Substitutions in an antibody Fv against an ASCH domain-containing protein

The surface this Fv covered was mainly a short helix and the lysine-bearing loops on either side of it, in an ASCH domain-containing protein from unclassified Candidatus Gracilibacteria. All structures and binding effects here were computed rather than measured, and could be mistaken.

Target: MKNEKKVLTLRICGPGFEKLAKGETKYKYREVKSFWETRLFDKKGNPKEYDEIHIINGYKTTSPKAIFEFGGLEGTEEYNGKTCFKIKLGKMLEIQNYDLGK

Starting Fv: VH: QVQLVQSGAEVKKPGASVKVSCKGSGYTFFEYFMHWVRQAPGQRLEWIGEIDPFTGEPRYNQKFKGRVTLTVDISASTAYMELSSLRSEDTAVYYCARTLEVDMAMGIWGQGTLVTVSS VL: DVVMTQSPLSLPVTPGEPASISCRSSQSVLSGFFGNRLNWYLQKPGQSPQLLIYGASNRASGVPDRFSGSGSGTDFTLKISRVEAEDVGVYYCMQGYGIPDTFGQGTKVEIK

Predicted structure:
């Protein structure tokens, strides 16, 4: 049996990727909805374990991508007027399709 | 308007395979799990499996012992269920169903596809 | 598999009267984060199932408030406070806690 890394993938759009690439982003927020519930918890309601979190800016194969250690789910909180999961970004491991020399 | 539209009725012989399609419209296809459920004549509903369109990863009812394959084509906003080695007891209406936004419950259902397996 | 058992299996009703359907699971369907993974569906004659209640007690969008769900763990109830003619059909409970997801036998509600 292969040991594959367990990856949580988030997609974003717009200017927030630059801050994330500079290491200025510690958390990502996702509204409490079934899509995120199934990715963050098993059916019994236990948090899932992930090795990495991948943040992709866009929907193309050439979109900028940053890879972090998964920092864990830190519960829920109000974010932008909505109840959101608070997802911690750990150490940045890699960045693809992005010019860090800015 | 959110809709799930399934392919038309099928008549098959025992031992054949069937592939039912389910086209989603009115929403972002990869954001919601798709379930498959069947109902034999006069019987209760029976869960076949589910698939995450974002990753392509399926999860199956073990009853079908590898006879079922769930797939998606994101560019076509379409989910597929293929059932192989058909038997007469596989005669049923097959439904696709999408999760709600606020809960993992199956809230949006296709119209159903009758699959008849007869010798 | 989690076995879901409904009672009664046939429920003739008079319009305007209350109705009650019981659902029992062979093991608890209470999830830590998600609460009770118990749903109710109505299948009207000739139609696809429609979701009525999710999480044991939450009405789905568009479902009239005469429908209510209650219970926890292994014992659940669907109530219709005043049955209407459009409520005829087969009612199913379903659990989403265990794999596979499983449905009850169904309760056929019809006007007497």

Numbering is sequential along each chain and follows no antibody scheme. Each variant was compared with the parent, meaning the best design up to that point.

1. Light-chain Asp101Asn is worth a look, because it was predicted to impair binding. The aspartate had formed a salt bridge with target Lys43, and the variant could not be placed reliably. Asparagine is similar in size but neutral, so the lost charge was the likely cause.

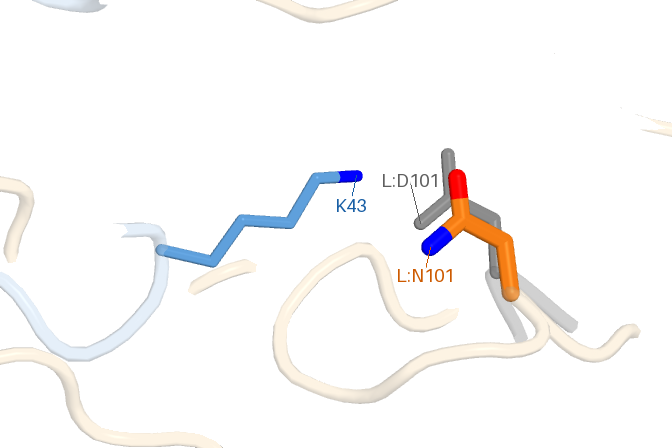
Light-chain Asp101Asn, with the old side chain gray, the new one orange and target Lys43 blue. Here and below, any dashes link polar atoms that lie close in one sampled model; some don't hold up in repeat predictions, and the text doesn't count them.

2. The heavy-chain Glu50Gln variant was expected to lose affinity. Glu50 had only grazed target Lys43, and no dependable pose emerged with glutamine. That faint contact explained little, though an acid can attract a lysine from some distance.

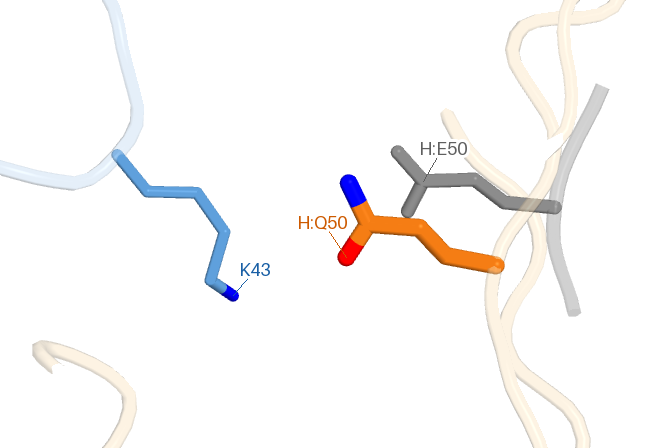
Heavy-chain Glu50Gln beside target Lys43.

3. Heavy-chain Phe54Val with light-chain Phe33Met was one to drop, with weaker modelled binding. Phe54 had rested against target Thr9, Arg11, Phe35 and Arg39, and Phe33 against target Phe41 and Phe85. The new arrangement was uncertain, and losing either ring's packing could have been responsible.

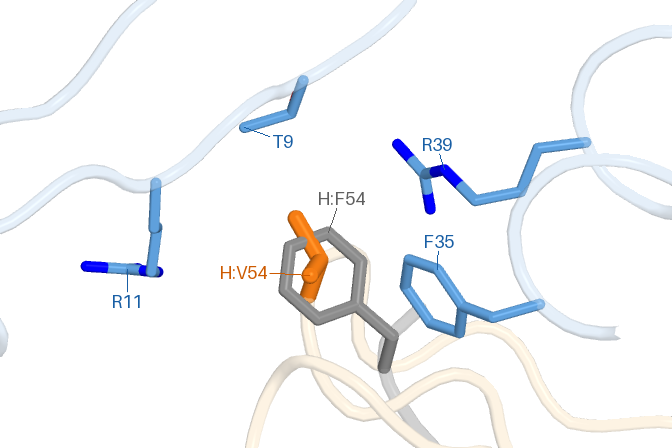
Heavy-chain Phe54Val with target Thr9, Arg11, Phe35 and Arg39.

4. Light-chain Phe34Met: predicted binding deteriorated versus the parent. The ring had covered target Glu37, Phe41 and Gly45. Flexible methionine may have suited that patch less well, but there was no trustworthy pose to check.

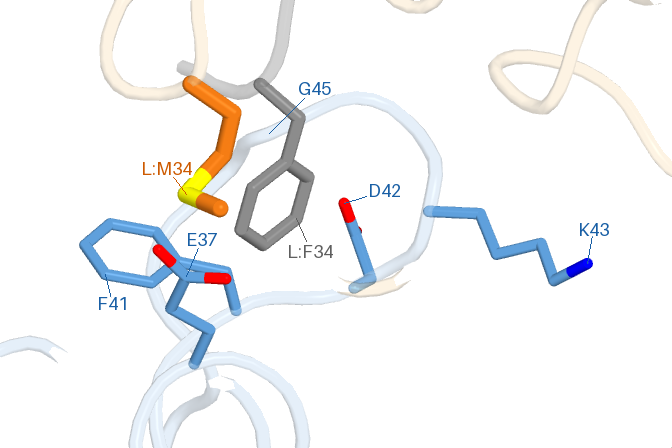
Light-chain Phe34Met near target Glu37, Phe41 and Gly45.

5. What heavy-chain Tyr32Glu and light-chain Phe34Asn did to computed binding was weaken it. Tyr32 had just brushed target Phe35, while Phe34 had lain on the patch around target Phe41. Polar asparagine plausibly matched that patch poorly, although the complex was unresolved and neither substitution was tested alone.

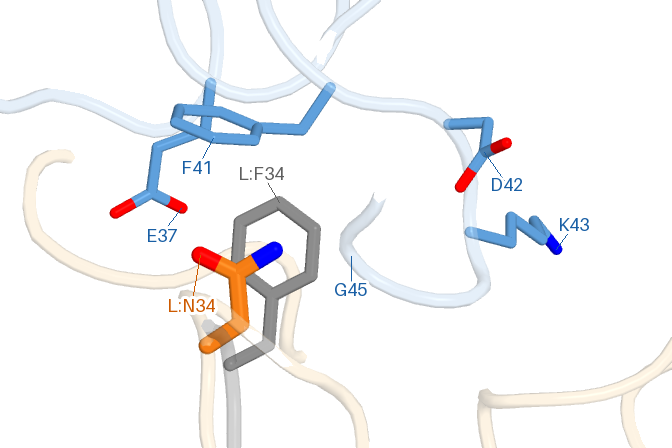
Light-chain Phe34Asn near target Glu37, Phe41 and Gly45.

6. For heavy-chain Phe33Ile with light-chain Phe34Val, predicted binding moved in neither direction, and the parent stayed. Ile33 kept the contact with target Thr38, and Val34 held target Glu37 and Phe41 but not Gly45. Among other shifts, light-chain Arg37 gained a salt bridge to target Glu37, while light-chain Phe33 left target Phe85 for Pro47. In this pairing, at least, light-chain position 34 did not need a ring.

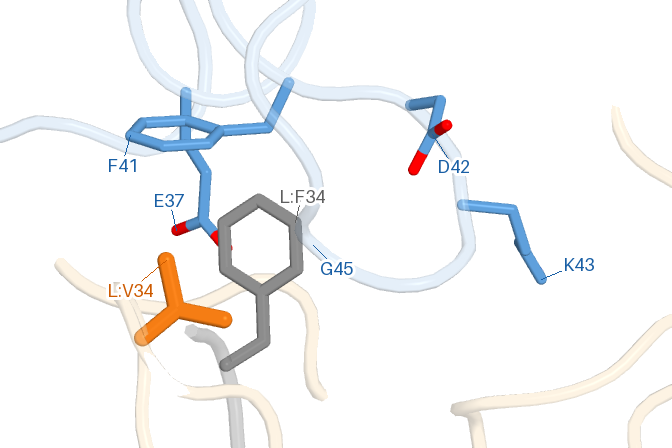
Light-chain Phe34Val near target Glu37, Phe41 and Gly45.

7. Heavy-chain Phe30Met with heavy-chain Asp52Thr deserves a look, because the pair impaired modelled binding. Phe30 had leaned on target Tyr59, and Asp52 had paired with target Arg39. No reliable pose resulted. Threonine cannot form that salt bridge, but the missing ring may also have mattered.

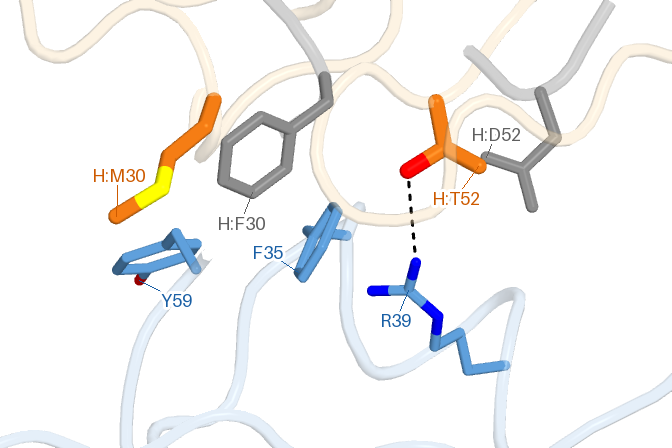
Heavy-chain Phe30Met and Asp52Thr with target Phe35, Arg39 and Tyr59.

8. The light-chain Gly96Asp variant was predicted to lose affinity. Gly96 had scarcely reached target Lys43, and the variant's placement was uncertain, so contacts gave no explanation. Perhaps the loop needed glycine's small size or backbone freedom.

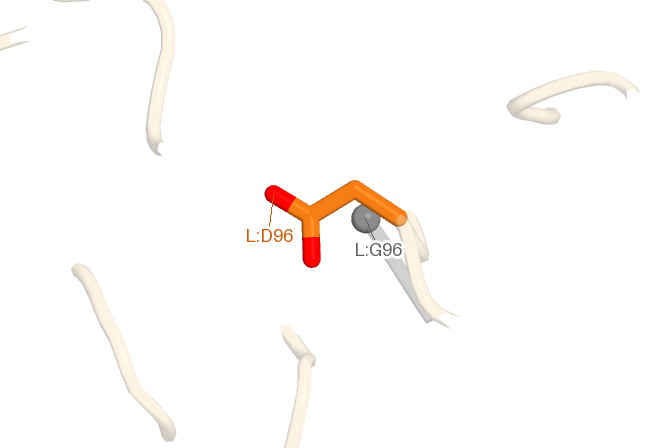
Light-chain Gly96Asp, with no target residue close enough to draw.

9. Heavy-chain Asp52Gly with light-chain Tyr97Lys was dropped as a poorer predicted binder. Asp52 had bridged to target Arg39, and Tyr97 had lain along target Lys44. Removing an acid and adding a base probably both disagreed with this positive surface, though no firm pose confirmed it.

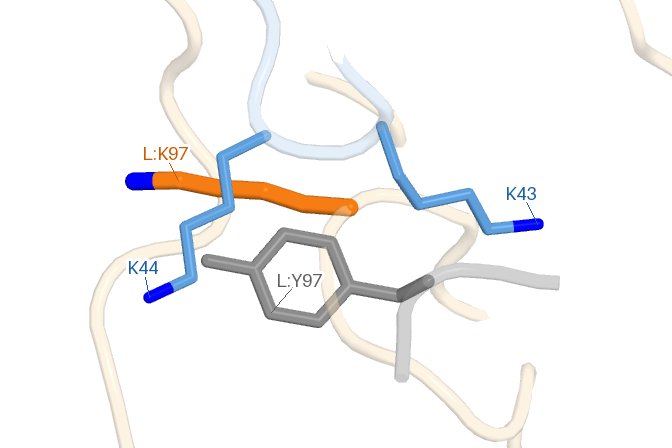
Light-chain Tyr97Lys beside target Lys43 and Lys44.

10. Light-chain Tyr97Asp: computed binding held steady versus the parent. Aspartate kept the tyrosine's contact with target Lys44 and added a salt bridge, while light-chain Phe33 gained a backbone hydrogen bond to target Gly45. These gains may only have offset the loss of the ring, and the substitution was not kept.

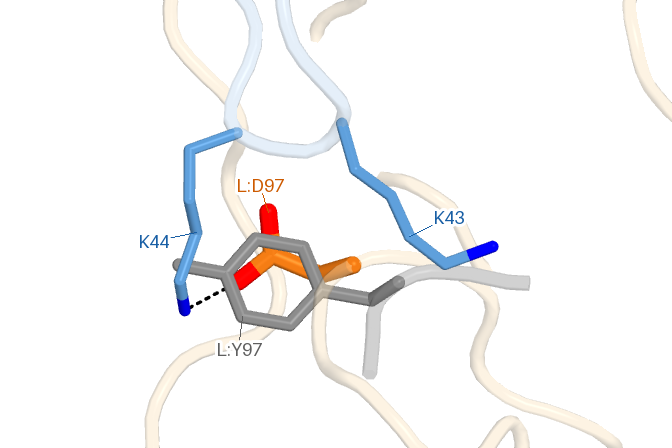
Light-chain Tyr97Asp beside target Lys43 and Lys44.

11. What heavy-chain Phe33Ile and light-chain Gly98Glu did to predicted binding was strengthen it greatly, and both were carried forward. Ile33 sat on target Thr38 as the phenylalanine had. Gly98 had hardly touched target Lys43, whereas Glu98 formed a salt bridge with target Lys44. Heavy-chain Phe54 and Met104 lost contact with target Thr9 and Thr38, respectively. The new charge pair was the most obvious explanation for the gain, but no variant isolated either substitution.

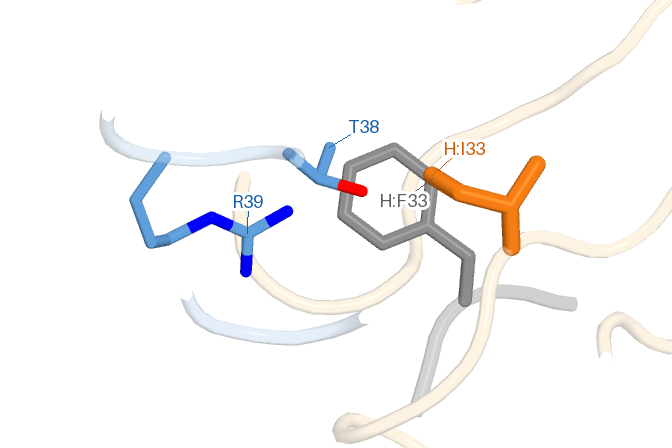
Heavy-chain Phe33Ile beside target Thr38 and Arg39.

12. For heavy-chain Asp103Gly, the direction of modelled binding was upward, and this became the parent. Aspartate had only skimmed target Ser34 and Glu37, while glycine hydrogen-bonded to Glu37 through its backbone. Removing an acid near that glutamate may have eased repulsion. Heavy-chain Tyr32 and Thr99 now engaged target Ser34, and heavy-chain Phe30 reached target Phe35. In exchange, heavy-chain Leu100 and Glu101 each gave up a hydrogen bond to Ser34.

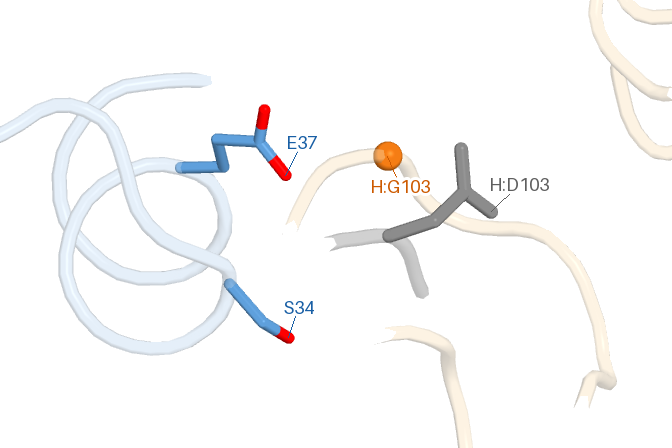
Heavy-chain Asp103Gly beside target Ser34 and Glu37.

13. Heavy-chain Asp52Trp with heavy-chain Thr99Ser merits a look, because it was computed to impair binding. Serine preserved the hydrogen bond to target Ser34. Tryptophan spread over target Phe35, Thr38 and Arg39 but gave up the salt bridge to Arg39. This suggested that bulk could not replace charge, although the serine may have contributed.

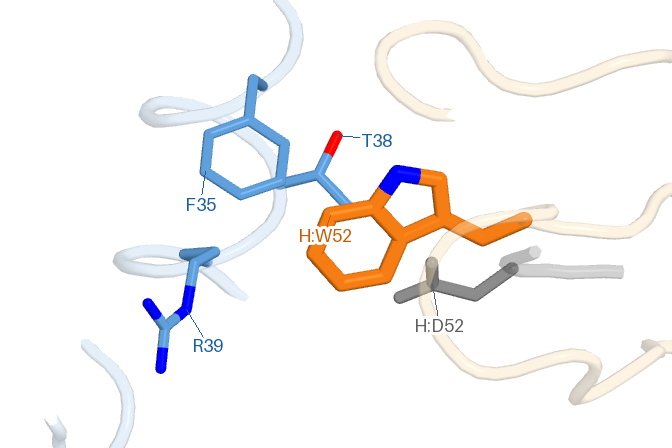
Heavy-chain Asp52Trp with target Phe35, Thr38 and Arg39.

14. The variant with heavy-chain Phe54Lys and Gly103Tyr was expected to lose affinity. Lys54 still met target Phe35 and Arg39, and Tyr103 retained the backbone bond to target Glu37. A positive charge beside Arg39 was one plausible cost. Another was rearrangement around target Ser34, which lost heavy-chain Tyr32 and Thr99 and regained bonds to heavy-chain Leu100 and Glu101.

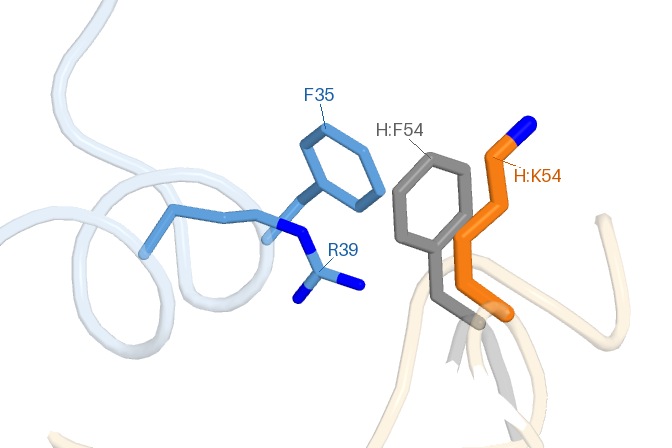
Heavy-chain Phe54Lys beside target Phe35 and Arg39.

15. Heavy-chain Glu50Thr with light-chain Asp101Ser was set aside, since it bound worse in the prediction. In this parent, both acids formed salt bridges with target Lys43. Thr50 made no consistent target contact, and Ser101 only grazed the lysine. The loss agreed with the earlier variants that neutralized each acid separately.

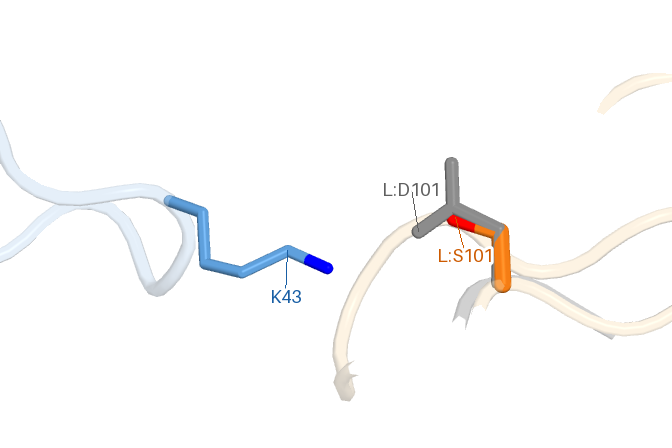
Light-chain Asp101Ser beside target Lys43.

16. Light-chain Gly32Pro: predicted binding stayed about level, and the parent was retained. Glycine's backbone had hydrogen-bonded to that of target Lys44. Proline, which lacks an amide hydrogen, rested on target Gly45 instead, while light-chain Phe33 lost its hold on Gly45. The new packing may have roughly compensated.

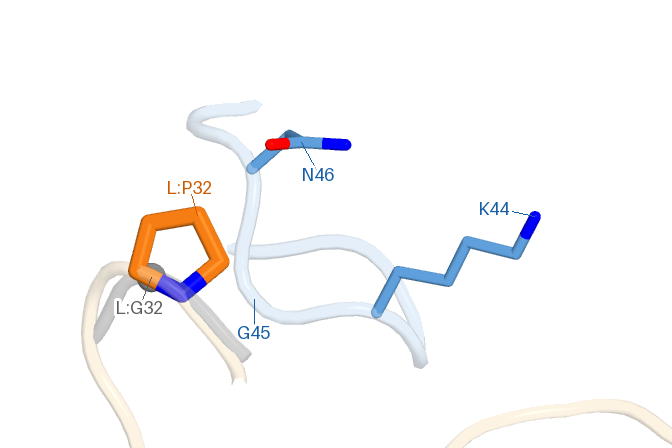
Light-chain Gly32Pro with target Lys44, Gly45 and Asn46.

17. What heavy-chain Val102Lys and light-chain Phe33Val did to modelled binding was weaken it. Val102 had touched target Val32, whereas Lys102 lay against the like-charged target Lys33. Light-chain Val33 kept target Phe41 and Gly45, but lost Phe85 and the backbone bond to Gly45. Either repulsion or reduced packing could have explained the result.

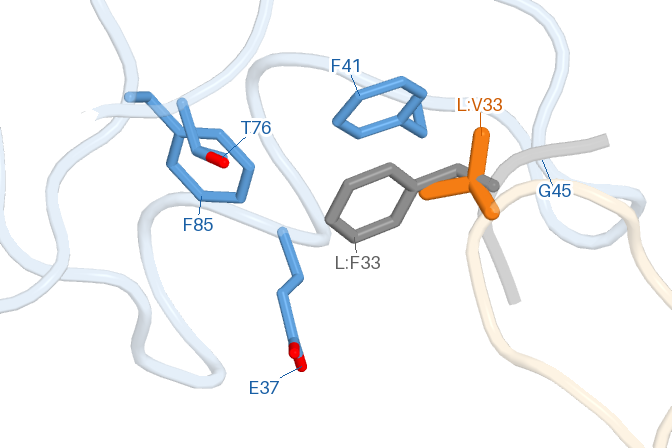
Light-chain Phe33Val near target Phe41, Gly45 and Phe85.

The best design overall carried heavy-chain Phe33Ile and Asp103Gly with light-chain Gly98Glu. It was predicted to bind far better than the starting Fv, with moderate confidence in its interface.

Final Fv: VH: QVQLVQSGAEVKKPGASVKVSCKGSGYTFFEYIMHWVRQAPGQRLEWIGEIDPFTGEPRYNQKFKGRVTLTVDISASTAYMELSSLRSEDTAVYYCARTLEVGMAMGIWGQGTLVTVSS VL: DVVMTQSPLSLPVTPGEPASISCRSSQSVLSGFFGNRLNWYLQKPGQSPQLLIYGASNRASGVPDRFSGSGSGTDFTLKISRVEAEDVGVYYCMQGYEIPDTFGQGTKVEIK

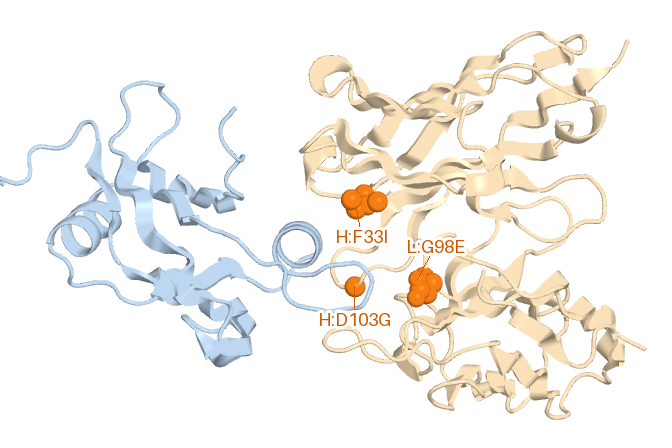
The final complex, with the target pale blue, the binder pale orange and side chains that differ from the start as orange spheres.

Against this target, the predictions favored acids facing the basic residues: heavy-chain Glu50 and light-chain Asp101 at target Lys43, heavy-chain Asp52 at target Arg39, and light-chain Glu98 at target Lys44. The evidence was cleanest at Lys43, where single substitutions tested it. Placement mattered, since aspartate brought no gain at light-chain position 97 and a loss at 96.

They also favored hydrophobic cover for the target's aromatic patches, with heavy-chain Phe54 on target Phe35, light-chain Phe33 on target Phe41 and Phe85, and light-chain Phe34 on target Phe41. Isoleucine sufficed at heavy-chain position 33 over target Thr38, and glycine was preferred to aspartate at heavy-chain position 103 near target Glu37. The changes to avoid were neutralizing the acids around Lys43, putting methionine at light-chain position 34 and, judging from paired substitutions only, removing heavy-chain Asp52 or placing lysine beside target Lys33, Arg39 or Lys44.